# Nanobody variants against an ABM domain-containing protein

The target was an ABM domain-containing protein from Alphaproteobacteria.

Target sequence: MSRKPVVRMAELEIDPDTLETYRALLTEEIEASLALEDGVLSLSAVSIRDNPNRIRILEVYADQEAYEAHLRTPHFLKYKNQTAHMVTSLTLIEVDPIAMRAKP

Starting nanobody, numbered sequentially along the chain: QLQLVESGGGLVQAGGSLRLSCTASGRADSMGWFRQGPGKEREFVAIIDWDDPSTYYADSVKGRFTISRDNAKNTLYLQMNSLKSEDTAVYYCAAWALDGAWIRLLRYWGKGTRVTVSS

Every structure and outcome here reflects a computer prediction of the interface, and none was measured in a lab.

## p.Ile47Leu

Upon p.Ile47Leu, the complex was predicted to form far less readily than with the starting nanobody, which remained the reference (the best design so far). The binder's Ile47 had rested against target Ala84 and His85, but with leucine no reliable binding position emerged. Leucine is similarly hydrophobic and branches farther from the backbone, which suggested that shape mattered here.

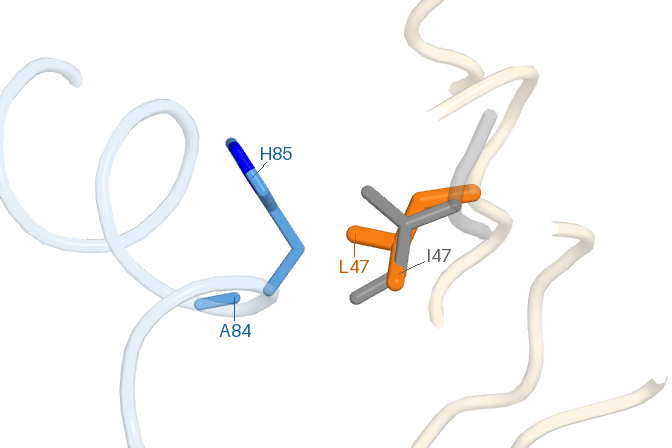
The p.Ile47Leu site, with the old side chain in gray, the new one in orange, and target Ala84 and His85 in blue. Only one of the repeated predictions is pictured each time, with dashes for its possible hydrogen bonds; the description keeps to bonds found in a majority of the models.

## p.Ile47Phe

As a result of p.Ile47Phe, a great deal of predicted affinity was lost. This variant could not be placed on the target with confidence either. An aromatic ring may have been too bulky for the space that isoleucine filled beside target Ala84 and His85.

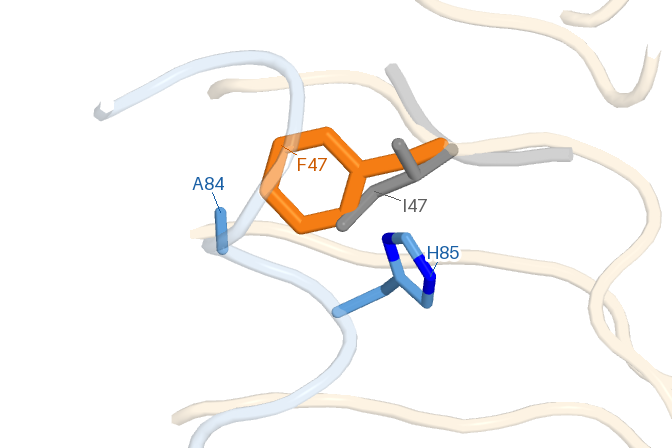
The p.Ile47Phe mutation beside target Ala84 and His85.

## p.Arg107Leu

Once p.Arg107Leu was in the sequence, expected affinity was far lower. The binder's Arg107 had formed a salt bridge with target Asp15 and hydrogen-bonded to the backbone of target His85. It also lay against target Thr88, sharing a backbone hydrogen bond with it. Leucine has neither a charge nor a polar tip, a likely reason that no convincing complex emerged.

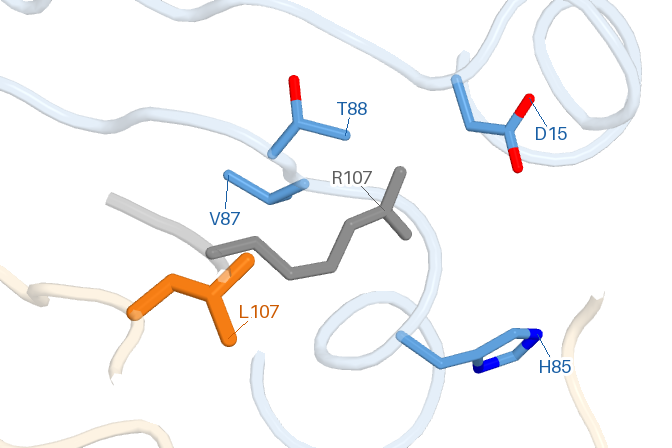
The p.Arg107Leu mutation with target Asp15, His85, Val87 and Thr88.

## p.Arg104Lys

With p.Arg104Lys, the modelled complex formed about as readily, and the reference stayed the same. The binder's Arg104 had hydrogen-bonded to target Ser89, whereas lysine only grazed target Ser89, Leu90 and Thr91. That bond seemed dispensable, at least with the positive charge preserved.

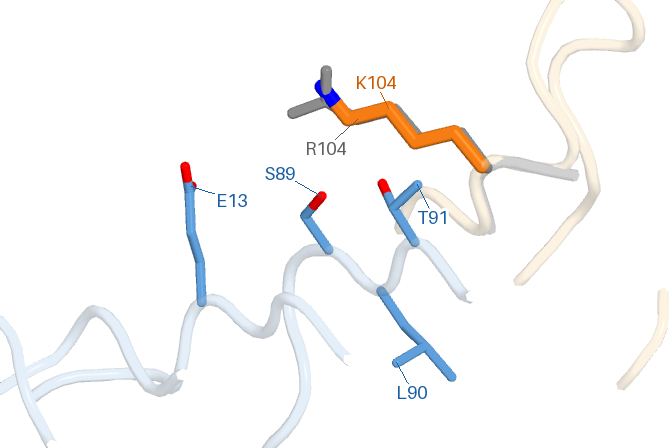
The p.Arg104Lys mutation with target Glu13, Ser89, Leu90 and Thr91.

## p.Tyr56Lys + p.Trp96Thr

As a result of p.Tyr56Lys + p.Trp96Thr, computed affinity fell steeply. The binder's Tyr56 had covered target Asn81, Gln82 and His85, while its Trp96 leaned on His85 and hydrogen-bonded to the backbone of target Val87. The variant had no dependable placement, perhaps because both aromatic surfaces were gone, though neither mutation could be blamed alone.

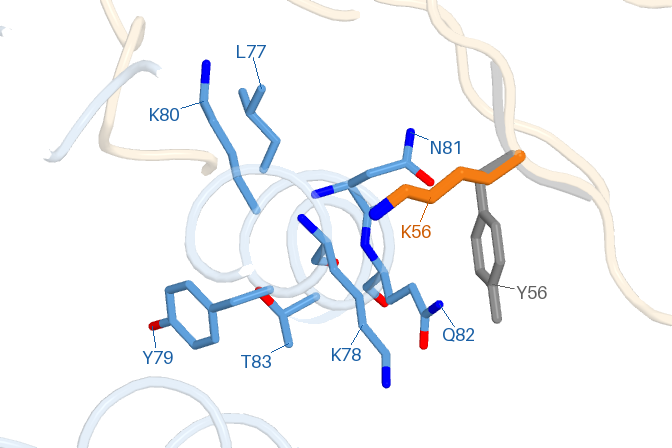
The p.Tyr56Lys mutation, with the variant laid onto the earlier design's pose beside target Leu77 through Thr83.

## p.Trp102Ala

Once p.Trp102Ala was in place, predicted affinity was higher, and this variant became the reference. Neither tryptophan nor alanine at this binder position touched the target consistently, so the contacts did not explain the gain. A smaller side chain may have let the surrounding loop settle more easily.

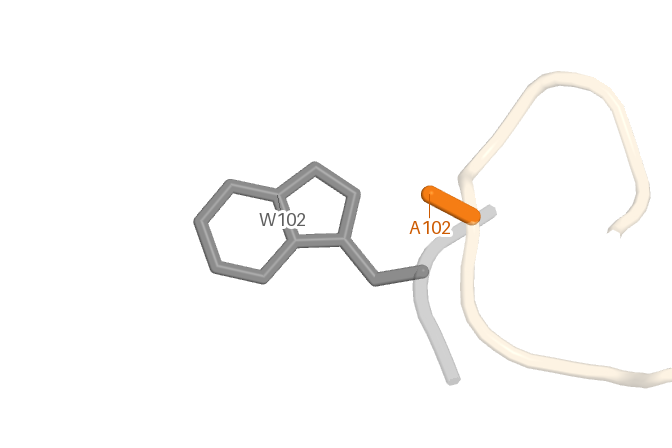
The p.Trp102Ala mutation, with no target residue close enough to draw.

## p.Ile47Leu + p.Asp49Asn

Upon p.Ile47Leu + p.Asp49Asn, the complex was expected to form far less readily, and its arrangement became uncertain. In the reference, binder Ile47 met target Ala84 and His85, and binder Asp49 formed a salt bridge with target Lys80. Neutral asparagine cannot keep that charge pairing. However, p.Ile47Leu had already done badly alone, so the cost of p.Asp49Asn remained unknown.

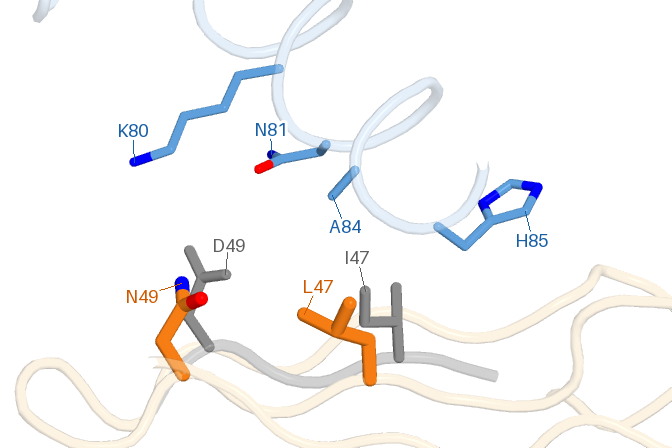
The p.Ile47Leu + p.Asp49Asn mutations with target Lys80, Asn81, Ala84 and His85.

## p.Arg107Ser

Following p.Arg107Ser, much of the modelled affinity was lost, along with any clear binding position. Serine can form hydrogen bonds, but it is short and uncharged. It probably could not replace arginine's links to target Asp15 and the backbone of target His85.

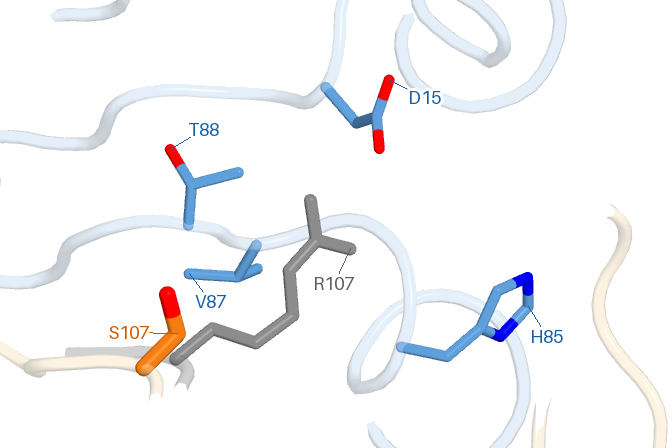
The p.Arg107Ser variant laid onto the earlier design's pose, with target Asp15, His85, Val87 and Thr88.

## p.Ile47Leu + p.Arg107Trp

Once p.Ile47Leu + p.Arg107Trp were in the sequence, computed affinity was far lower, with no trustworthy fit to the target. The pair reshaped the side chain facing target Ala84 and His85 and removed the charge facing target Asp15. Either could have hurt, and tryptophan's own effect was not isolated.

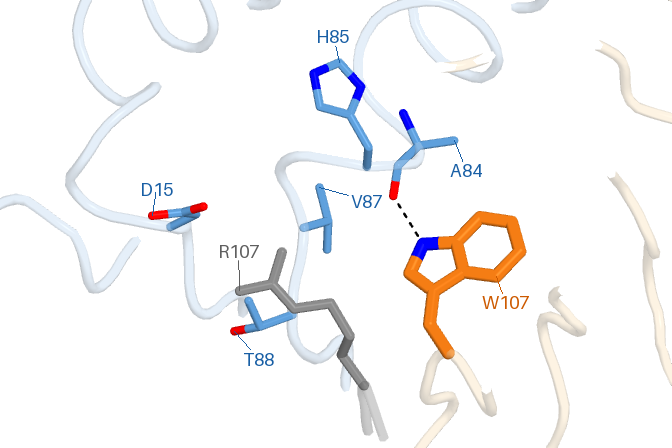
The p.Arg107Trp mutation with target Asp15, Ala84, His85, Val87 and Thr88.

## p.Ile103Glu

Upon p.Ile103Glu, the complex was predicted to form more readily, and the mutation joined p.Trp102Ala in the reference. Both the old and new binder residues only brushed target Leu90 and Thr91, so no new contact accounted for the gain. A charged side chain may simply have suited the watery edge of the interface better than a hydrophobic one.

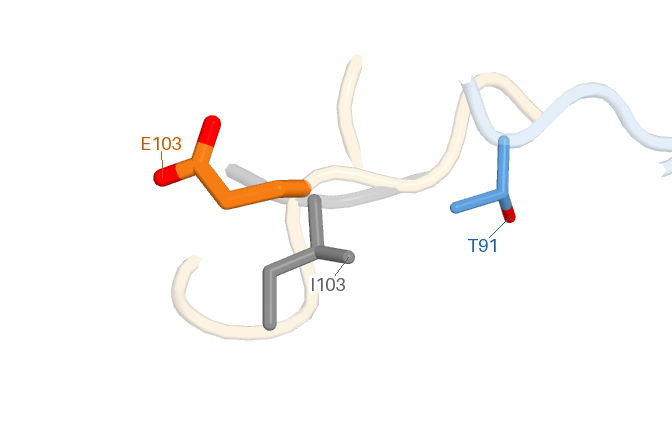
The p.Ile103Glu mutation near target Thr91.

## p.Ile47Leu + p.Leu106Phe

As a result of p.Ile47Leu + p.Leu106Phe, expected affinity dropped sharply. The binder's Leu47 still sat against target Ala84 and His85, and its Phe106 met target Ser89 as leucine had. Elsewhere, though, binder Ser54 lost a hydrogen bond to target Asn81, and binder Tyr56 came away from His85. The pair apparently disturbed nearby contacts while keeping its own, with p.Ile47Leu a suspect given its result alone.

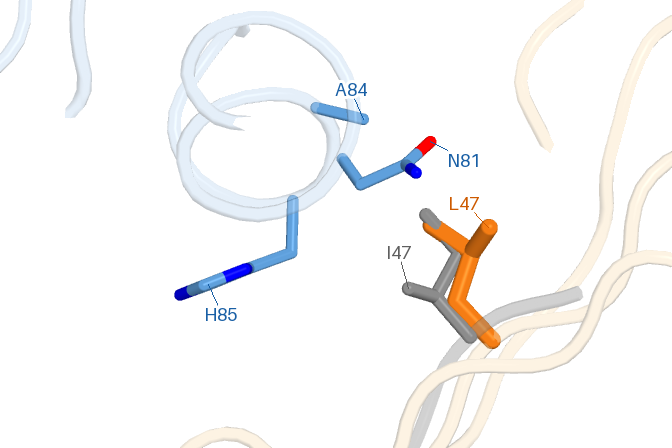
The p.Ile47Leu mutation with target Asn81, Ala84 and His85.

## p.Tyr56His + p.Trp96Tyr

Once p.Tyr56His + p.Trp96Tyr were present, predicted affinity was far lower. The binder's His56 kept contact with target Gln82 but not Asn81 or His85. Its Tyr96 rested on target Ala84 and His85, hydrogen-bonding to the backbone of His85 instead of Val87. The hydrogen bond from binder Ser54 to target Asn81 also vanished, as did the backbone bond from binder Arg107 to target Thr88. Taken together, the smaller rings seemed unable to reproduce the original fit.

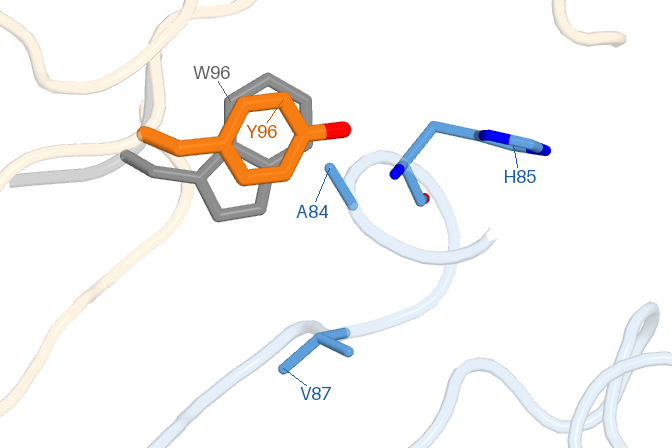
The p.Trp96Tyr mutation with target Ala84, His85 and Val87.

## p.Pro53Gly + p.Leu98Tyr

With p.Pro53Gly + p.Leu98Tyr, the modelled complex formed more readily, and both mutations entered the reference. Neither binder position made lasting contact with the target before or after. Binder Phe34 even lost touch with target His85, and binder Ser54 lost its hydrogen bond to target Asn81, so the contacts left the gain unexplained. Altered loop shape was one possibility, but neither mutation could be credited separately.

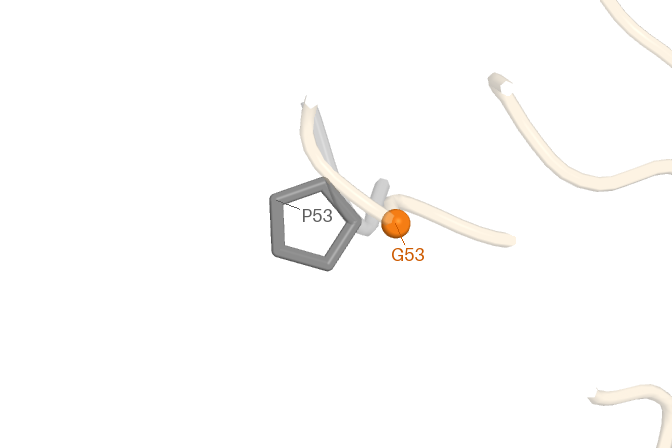
The p.Pro53Gly mutation, with no target residue near enough to show.

## p.Arg107Gln

As a result of p.Arg107Gln, predicted affinity suffered a large loss. The nanobody bound in a different arrangement, with Gln107 merely skimming target Ala69 and Arg72 in place of arginine's contacts with Asp15, His85 and Thr88. Glutamine is fairly long and polar, so this again pointed to a need for arginine's charge and reach.

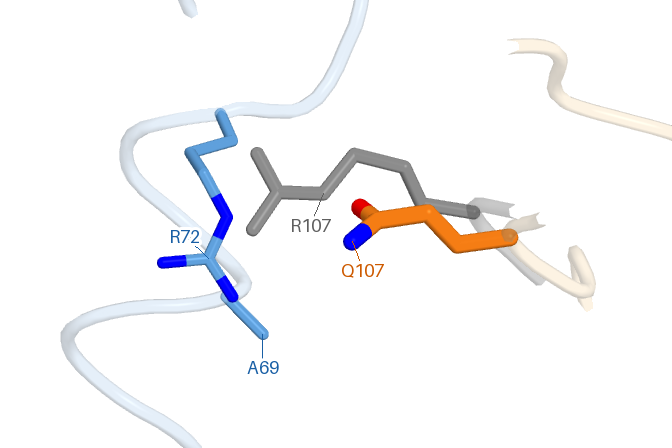
The p.Arg107Gln site, with the old binder laid onto the new pose beside target Ala69 and Arg72.

## p.Glu103Trp

Once p.Glu103Trp was in the sequence, expected affinity was lower, and the reference kept Glu103. Tryptophan lightly touched target Leu92 as well as Leu90 and Thr91, without settling firmly against them. As with isoleucine earlier, a hydrophobic side chain here may have been too exposed to be useful.

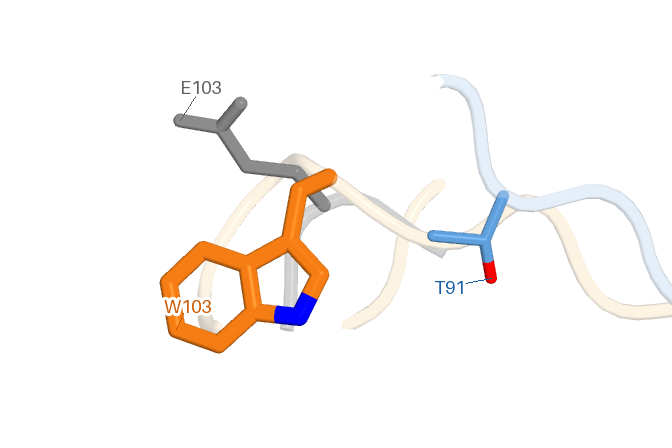
The p.Glu103Trp mutation near target Thr91.

## p.Tyr56Gln + p.Arg107Tyr

Upon p.Tyr56Gln + p.Arg107Tyr, the complex was computed to form far less readily, and no credible binding geometry emerged. The binder gave up both the ring covering target Asn81, Gln82 and His85 and the charge paired with target Asp15. Both losses plausibly contributed, though their shares could not be separated.

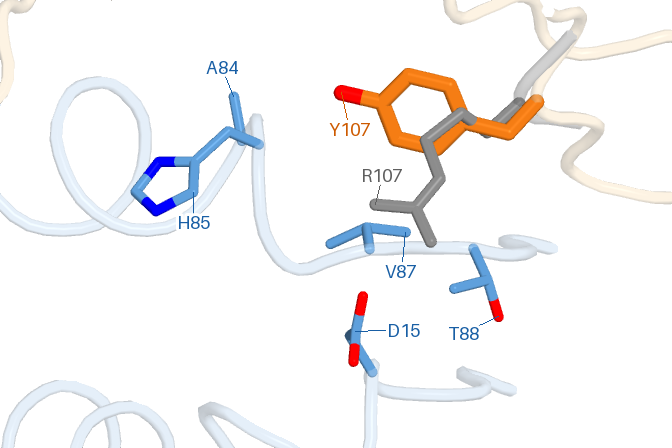
The p.Arg107Tyr mutation, with the variant laid onto the earlier design's pose beside target Asp15, Ala84, His85, Val87 and Thr88.

## The final design

The best design carried p.Pro53Gly + p.Leu98Tyr + p.Trp102Ala + p.Ile103Glu. Its predicted binding was far better than that of the start, and its interface was modelled with confidence.

Final sequence: QLQLVESGGGLVQAGGSLRLSCTASGRADSMGWFRQGPGKEREFVAIIDWDDGSTYYADSVKGRFTISRDNAKNTLYLQMNSLKSEDTAVYYCAAWAYDGAAERLLRYWGKGTRVTVSS

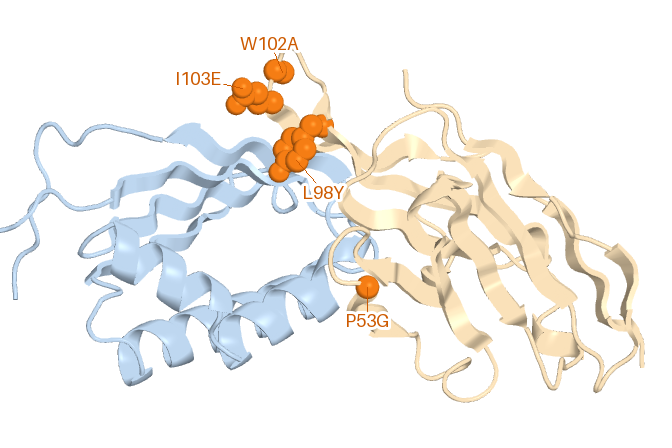
The whole final complex, with the target in pale blue, the binder in pale orange and the side chains that differ from the start as orange spheres.

## What this target wants from a binder

The predictions favored a close hydrophobic and aromatic fit around target His85, supplied by binder Phe44, Ile47, Tyr56 and Trp96. Position 47 preferred isoleucine to leucine or phenylalanine. Tyr56 and Trp96, which also engaged target Asn81, Gln82 and Val87, looked best kept as large rings, although neither was changed alone.

They also favored arginine at binder position 107, reaching target Asp15 and the His85 backbone. Every variant with a neutral residue there did far worse. Backbone hydrogen bonds completed the interface, joining binder Thr55 to target Asn81, and binder Leu105 and Arg107 to the target strand at Leu90 and Thr88. Between those two, binder Leu106 rested on target Ser89.

The predicted gains came from binder positions with little or no target contact: a small alanine at 102, a charged glutamate rather than a hydrophobic residue at 103, and Gly53 together with Tyr98. Overall, the predictions favored tuning these loop positions while avoiding changes to Arg107 or to the fit of Ile47, Tyr56 and Trp96 around target His85.